Mutating a minibinder against a Uma2 family endonuclease

The target was a Uma2 family endonuclease from a Chloroflexia bacterium.

Target sequence: MATTTTLSEQEYRELALSEPDRNWELWNGMPRAKPPMSMKHNAVSFLLGHFLQNQLERSVYRVNVNSDRARISSRAYYIPDVIVIPAAYQRVFEHDSRALGVYAKPLPFVAEVWSPSTGDYDITAKLPLYQGRGDLEIWFIHPSERTLTVWRKQPDGTYAEGHYTSGIVPVASLPNVTIDFDALLDG

Starting binder sequence: MSEREKKKARYWEAIEEAQEEIAQLQAKVSKSVDPDDLQEELDKNPEYIALQKKYLSLVKKLMAVN

Folding the sequences together gives this model.
């Protein structure tokens, strides 16, 4: 039995707005600034976002990199490395210059890119949380090992797992979107 | 540097130090605990609990800086 002091959801939102030089997450009520990431992590994250947005109409889907938040609960907010967001989710906040992009509804696409500073623990901990949100397609990318693991939500609510080490990978949750995994890692 | 910025810098230094201590403790515990049990073991660890309270207190102080 542990005595814990936590940040309320309102306090977390205030922290995120008042200290914008850090990307603040909320882990079981505890605020956590995302650590600096490796150059490779950042390049892969940006290129993935670039490749995704080039294949998607912004009026329908918006792509964000290391910026907006997936909300699980009042105690859990995470900032995925790459997300695809239905444009409608953003329209309700377009005129609020102080709005945090926070999405409680399922996202079509969520990706995490491994970095030494976050390690395997952070990625492993986030997977069941993204699945619990109902996110439609979840990608974990390990640039050094050159692996991609994909979880795709099925009609029965379970996730089908796929693995890639090279080649053209479809993003099943999005219309006519593919990623050249070799170009992503080497590009 | 303004007095507000100097005050925030002192809190940030302390926050970063506390985060490093937490990371070191997590690494130490992980050497003797099955990965599936790690968080449960940390949640029972008195040193971990104290560090988390210290860390959160510092974050709240940072938020209170004018």
């Amino acid at each position: 039995m542990a005595t814990t002091t936590t940040l309320s959801e309102q306090e977390y939102r205030e922290l995120a707005l008042s200290e914008p030089d850090r990307n603040w997450e909320l882990w079981n009520g505890m605020p956590r600034a995302k650590p600096p990431m490796s150059m490779k992590h950042n390049a892969v994250s940006f290129l993935l976002g670039h490749f995704l947005q080039n294949q998607l109409e912004r009026s329908v889907y918006r792509v964000n990199v290391n910026s907006d938040r997936a909300r699980i609960s009042s105690r859990a907010y995470y900032i995925p490395d790459v997300i695809v967001i239905p444009a409608a989710y953003q329209r309700v906040f377009e005129h609020d210059s102080r709005a945090l992009g926070v999405y409680a509804k399922p996202l079509p696409f969520v990706a995490e890119v491994w970095s030494p500073s976050t390690g395997d623990y952070d990625i492993t901990a986030k997977l069941p949380l993204y699945q619990g949100r109902g996110d439609l397609e979840i990608w974990f990318i390990h640039p050094s090992e050159r692996t991609l693991t994909v979880w795709r939500k099925q009609p029965d609510g379970t996730y089908a797992e796929g693995h890639y080490t090279s080649g053209i990978v479809p993003v099943a949750s999005l219309p006519n979107v593919t990623i050249d995994f070799d170009a992503l890692l080497d590009g | 540097m303004s007095e507000r910025e100097k005050k925030k810098a002192r809190y940030w230094e302390a926050i970063e130090e506390a985060q490093e201590e937490i990371a070191q403790l997590q690494a130490k515990v992980s050497k003797s605990v099955d990965p599936d049990d790690l968080q449960e073991e940390l949640d029972k660890n008195p040193e971990y609990i104290a560090l988390q309270k210290k860390y959160l207190s510092l974050v709240k102080k940072l938020m209170a800086v004018n």

Every structure and effect reported here rests on a computed prediction, not a measurement.

1. Gln19His weakened predicted binding relative to the starting design, our first reference. In the binder's first helix, Gln19 had only grazed target Ala33, and histidine found no steady partner. Binder Gln39 also lost its hydrogen bond to target Tyr121, though these small changes offered no clear explanation.

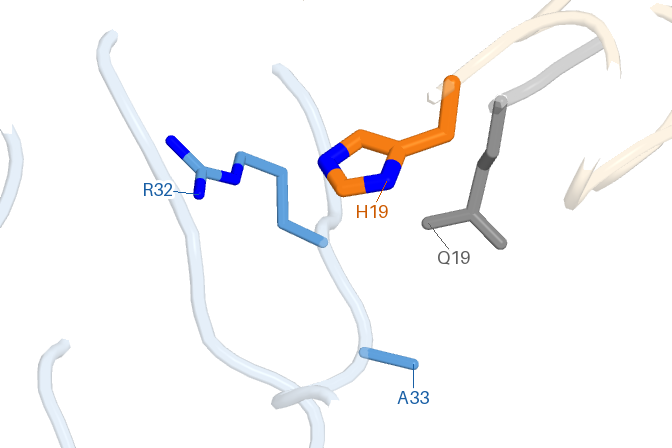
Gln19His is shown near target Arg32 and Ala33, with the old side chain gray, the new one orange and target residues blue. Each close-up shows one of several predicted models, with close polar atoms joined by dashes; a bond that most other predictions lack is treated as absent in the text.

2. With Trp12Phe/Met63Asn, predicted binding was far weaker. Trp12, in helix 1, had rested against target Arg22 and Trp24, and Met63, in helix 3, against target Glu11 and Leu15. The variant could not be placed reliably on the target. A smaller ring and a short polar amide may both have reduced packing, but their effects could not be separated.

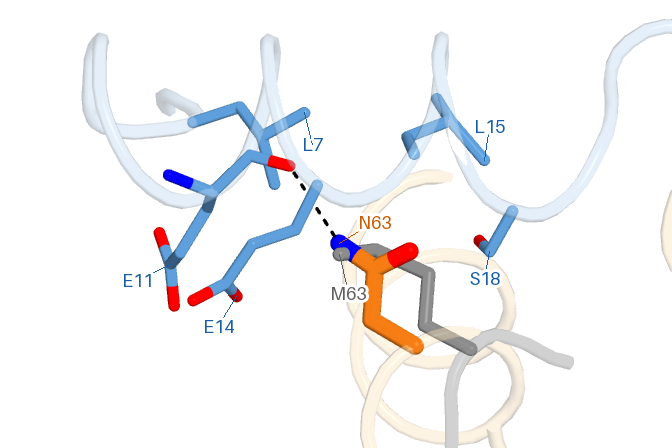
Met63Asn is shown with target Leu7, Glu11, Glu14, Leu15 and Ser18.

3. Leu56Arg/Met63Arg also made predicted binding much weaker. Leu56 had sat in the middle of the helix 3 contact face, against target Thr5, Thr6, Leu7, Met30 and Pro31. No dependable bound arrangement emerged. Burying a charge in that largely nonpolar patch would probably be costly, although the loss of Met63 could have contributed too.

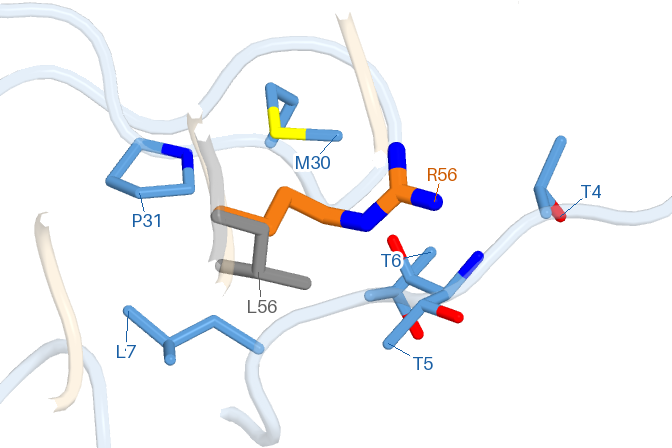
Leu56Arg is laid onto the reference pose, beside target Thr5, Thr6, Leu7, Met30 and Pro31.

4. Predicted binding became far weaker with Gln52Ile. Both side chains at this helix 3 position lay against target Met30. Elsewhere, binder Lys53 gained contact with target Thr5, Leu56 left target Met30, and Gln39 lost its bond to target Tyr121. The branched isoleucine may have shifted the helix, but the contacts did not account for so large a drop.

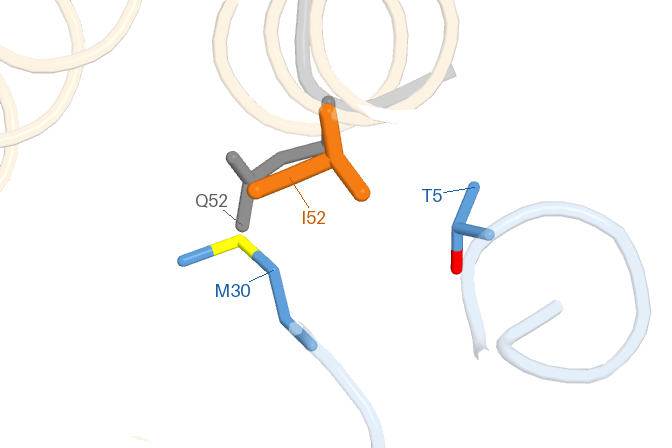
Gln52Ile is shown beside target Thr5 and Met30.

5. Lys8Glu gave weaker predicted binding. Lys8, early in helix 1, had formed a salt bridge with target Glu19, and the mutation put two negative charges close together instead. Because this was a single mutation, it suggested fairly directly that the site preferred a positive partner.

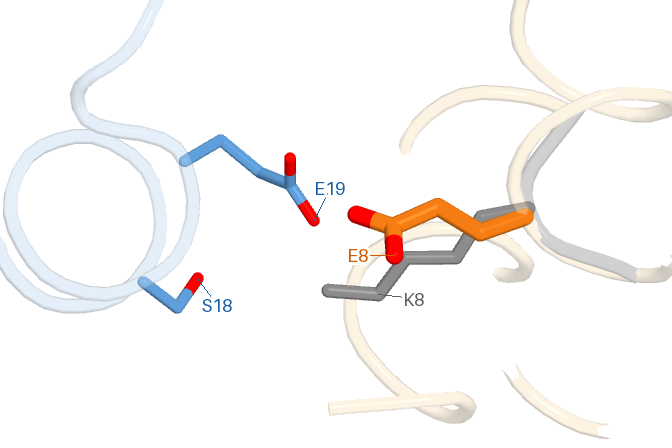
Lys8Glu is shown near target Ser18 and Glu19.

6. For Trp12Arg/Met63Phe, predicted binding was again weaker. Binder position 12 traded its packing on target Arg22 and Trp24 for a salt bridge with target Glu19. Phe63 kept the methionine's contacts with target Glu11 and Leu15 and added Glu14. The new contacts evidently did not compensate, and neither mutation could be blamed alone.

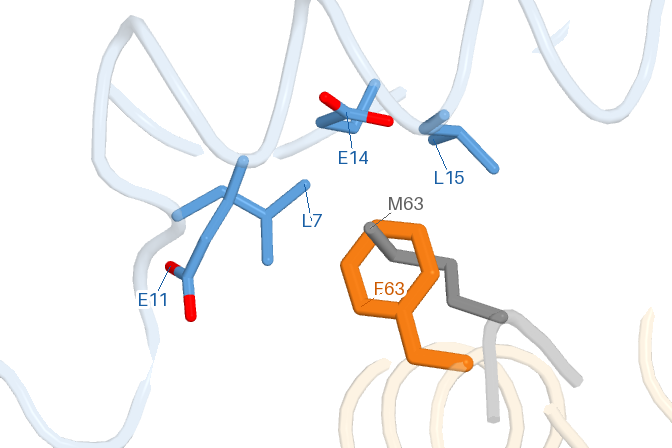
Met63Phe is shown with target Leu7, Glu11, Glu14 and Leu15.

7. Leu62Asn led to weaker predicted binding. Near the end of helix 3, the leucine had leaned on target Glu19. Asparagine made a hydrogen bond to it instead, while binder Met63 lost touch with target Glu11. A glutamate has nonpolar carbons as well as a charged tip, and covering them may have been worth more than a bond that competes with water.

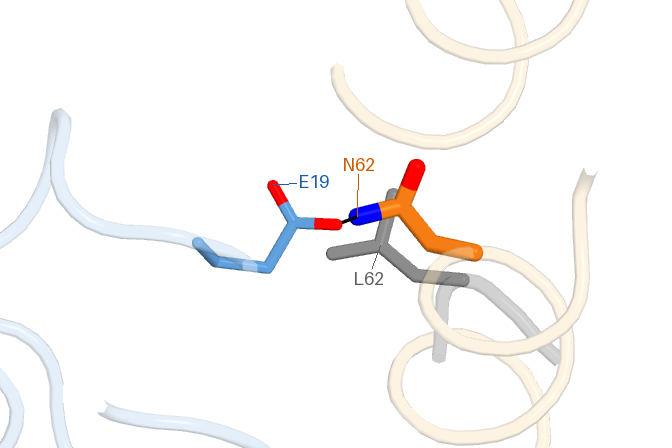
Leu62Asn is shown beside target Glu19.

8. Glu16Trp/Leu62Ala weakened predicted binding as well. In helix 1, Glu16 had formed a salt bridge with target Arg22, whereas tryptophan lay against target Arg22, Pro35 and Pro36. Ala62 hardly reached target Glu19. Binder Tyr55 lost its hydrogen bond to the backbone of target Pro31, and Met63 again left target Glu11. The lost charge pair, the shortened side chain or both could have been responsible.

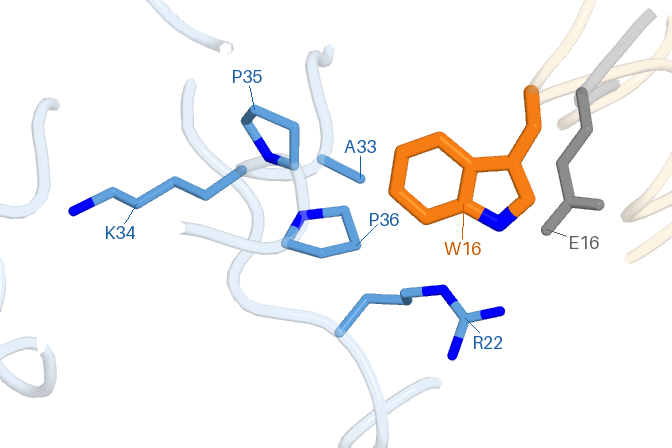
Glu16Trp is shown with target Arg22, Ala33, Lys34, Pro35 and Pro36.

9. Val59Phe produced much weaker predicted binding. The valine, on helix 3, had nestled against target Leu15 and Pro31, and the variant had no trustworthy placement. Since both side chains are nonpolar, size was the likely problem, with too little room for an aromatic ring.

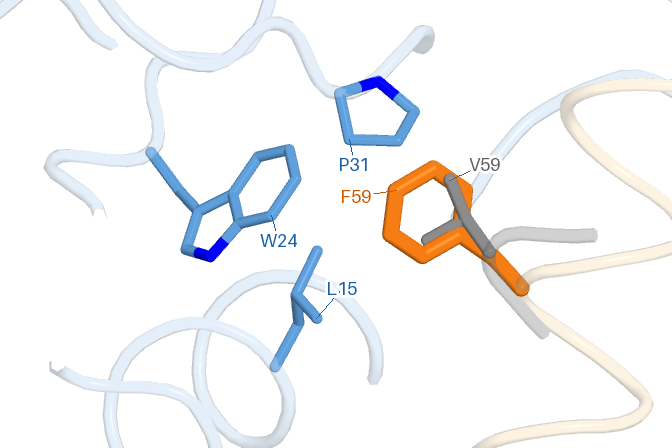
Val59Phe is shown among target Leu15, Trp24 and Pro31.

10. Gln26Glu/Lys60Leu gave stronger predicted binding and became the reference. In helix 1, Gln26 had lacked a steady partner, but Glu26 formed a salt bridge with target Arg32 and packed against target Tyr121. On helix 3, Leu60 only brushed target Leu7, where the lysine had packed. Binder Leu42 now reached target Tyr121. Binder Tyr55 moved from target Met30 to Arg32 and switched its backbone hydrogen bond from target Pro31 to Ala33, while Met63 left target Glu11. The new charge pair was a plausible source of the gain, but it was not tested alone.

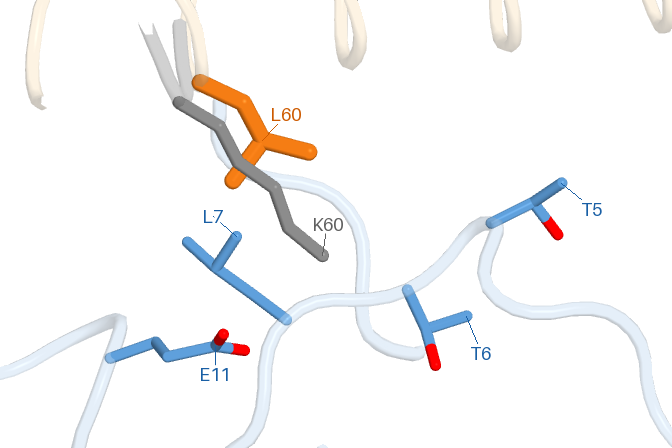
Lys60Leu is shown near target Thr5, Thr6, Leu7 and Glu11.

11. Against this new reference, Trp12Ala/Gln19Glu had weaker predicted binding. Ala12 gave up the tryptophan's packing and scarcely touched target Arg22. Binder Gln19, which by now rested on target Ala33 and hydrogen-bonded to its backbone, became a glutamate paired with target Arg22. Binder Glu26 and Leu42 stopped packing on target Tyr121, and Tyr55 on target Arg32. One added salt bridge apparently could not offset these losses.

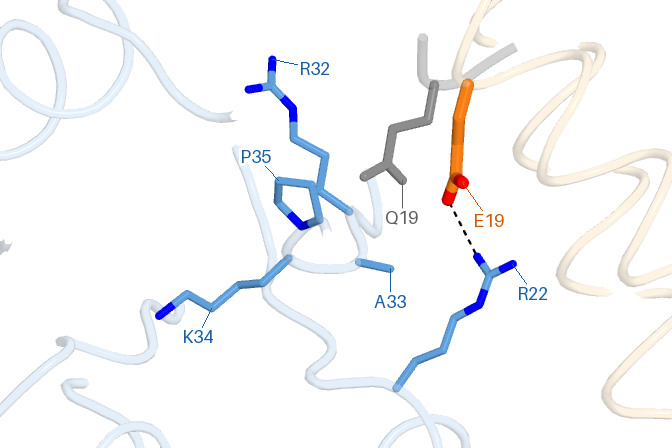
Gln19Glu is shown with target Arg22, Arg32, Ala33, Lys34 and Pro35.

12. Predicted binding was stronger with Trp12Asp/Leu42Ile, and both mutations were carried forward. Asp12 replaced the tryptophan's packing with a salt bridge and a backbone hydrogen bond to target Arg22. In helix 2, Ile42 lay against target Tyr121 as leucine had. The large ring at binder position 12 was therefore dispensable. An acid may have complemented the arginine in a way that phenylalanine, arginine and alanine could not, although each had come with a second mutation.

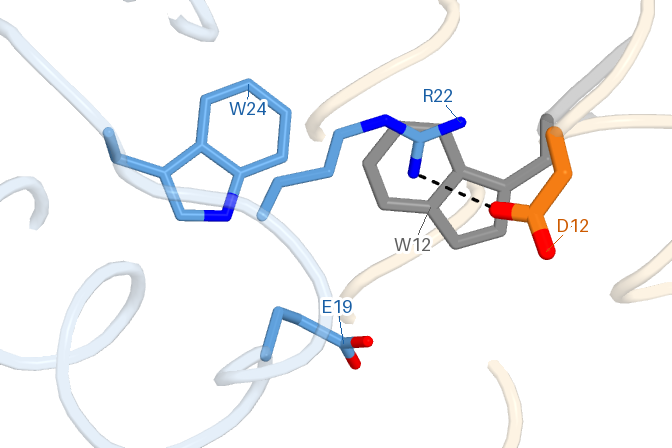
Trp12Asp is shown near target Glu19, Arg22 and Trp24.

13. Lys8Leu/Val59Phe left predicted binding far weaker, and no convincing complex emerged. In the reference, binder Lys8 still paired with target Glu19, and Val59 fitted against target Leu15, Trp24 and Pro31. Leucine could not supply the charge, but Val59Phe had already caused a large drop by itself, so crowding may have been explanation enough.

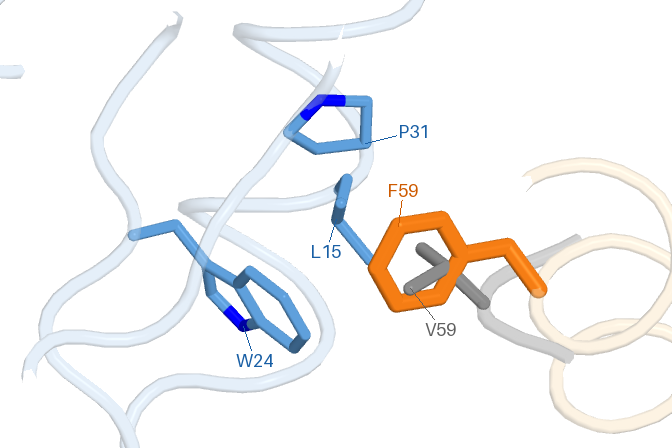
Val59Phe is shown with target Leu15, Trp24 and Pro31.

14. With Leu60Arg, predicted binding was essentially unchanged, and the reference kept its leucine. That side chain had barely met target Leu7, whereas arginine formed a hydrogen bond to the backbone of target Thr6 and a salt bridge with target Glu11. The cost of removing water and immobilizing a long side chain may have cancelled the benefit.

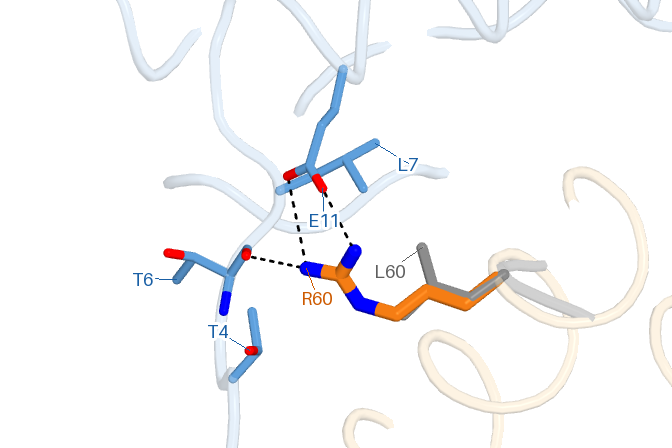
Leu60Arg is shown beside target Thr4, Thr6, Leu7 and Glu11.

15. Leu38Gln/Leu56Met made predicted binding much weaker. In helix 2, Leu38 had packed against target Tyr121 and Thr124, which glutamine only grazed. Met56 retained the leucine's contacts with target Thr5, Leu7, Met30 and Pro31. Binder Tyr48 lost its hydrogen bond to target Arg32, and Tyr55 stopped packing on target Trp24 and Pro31, though it bonded to the Pro31 backbone. Binder Met63 gained target Leu7. Lost nonpolar cover at position 38 was a plausible cause, but the more flexible Met56 could also have unsettled helix 3.

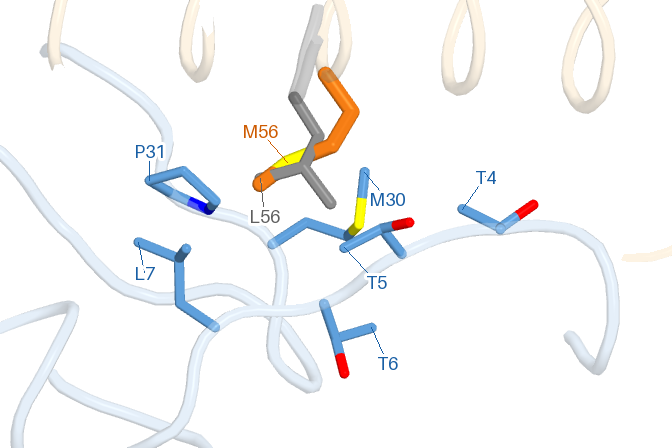
Leu56Met is shown with target Thr5, Thr6, Leu7, Met30 and Pro31.

16. Ser30Leu strengthened predicted binding and was kept. In helix 1, the small serine had hardly reached target Tyr121, while leucine packed against target Asp120, Tyr121 and Thr124. Filling that space probably buried more nonpolar surface. The gain came even though binder Gln39 lost its hydrogen bond to target Tyr121, suggesting that this bond was not essential.

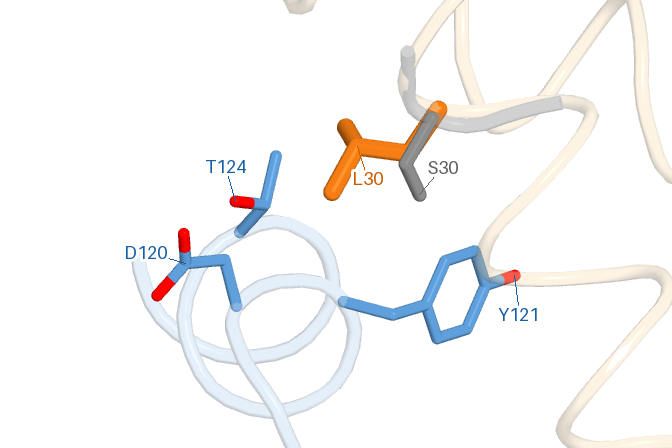
Ser30Leu is shown against target Asp120, Tyr121 and Thr124.

The best design carried Trp12Asp/Gln26Glu/Ser30Leu/Leu42Ile/Lys60Leu. Its predicted binding was far stronger than that of the starting design, and its interface was modelled with confidence.

Final binder sequence: MSEREKKKARYDEAIEEAQEEIAQLEAKVLKSVDPDDLQEEIDKNPEYIALQKKYLSLVLKLMAVN

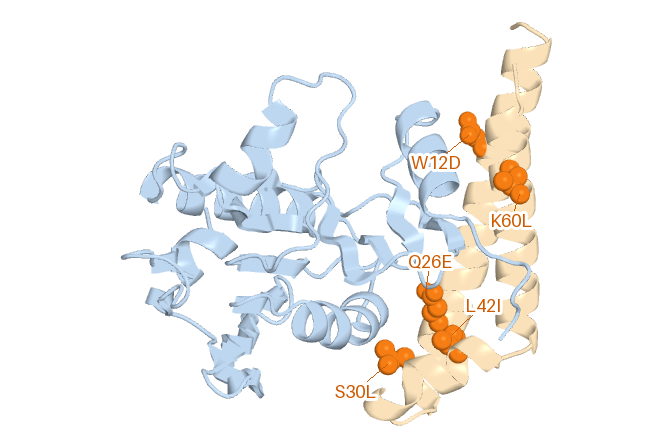
The final complex is shown with the target pale blue, the binder pale orange and the side chains that differ from the start as orange spheres.

For this target, the predictions favored a closely fitted helix 3. Binder Leu56 covered the patch around target Leu7, Met30 and Pro31, the compact Val59 met target Leu15, Trp24 and Pro31, and Leu62 and Met63 added nonpolar packing. Gln52 lay against target Met30, while Tyr48 and Tyr55 hydrogen-bonded to target Arg32 and the Ala33 backbone. At a second patch, leucines at binder positions 30 and 38 covered target Tyr121 and Thr124.

Along helix 1, the predictions favored complementary charges: Lys8 for target Glu19, Asp12 and Glu16 for target Arg22, and Glu26 for target Arg32, with a neutral Gln19 bonding to the target's Ala33 backbone. Binder position 60 accepted leucine or arginine about equally.

The clearest things to avoid were an aromatic ring at binder position 59, isoleucine at 52, an acid at 8, histidine at 19 and a short polar side chain at 62. Paired mutations also cautioned, less directly, against polar or charged replacements at 38, 56 and 63. An extra salt bridge or hydrogen bond did not by itself ensure stronger predicted binding, particularly when packing was given up for it.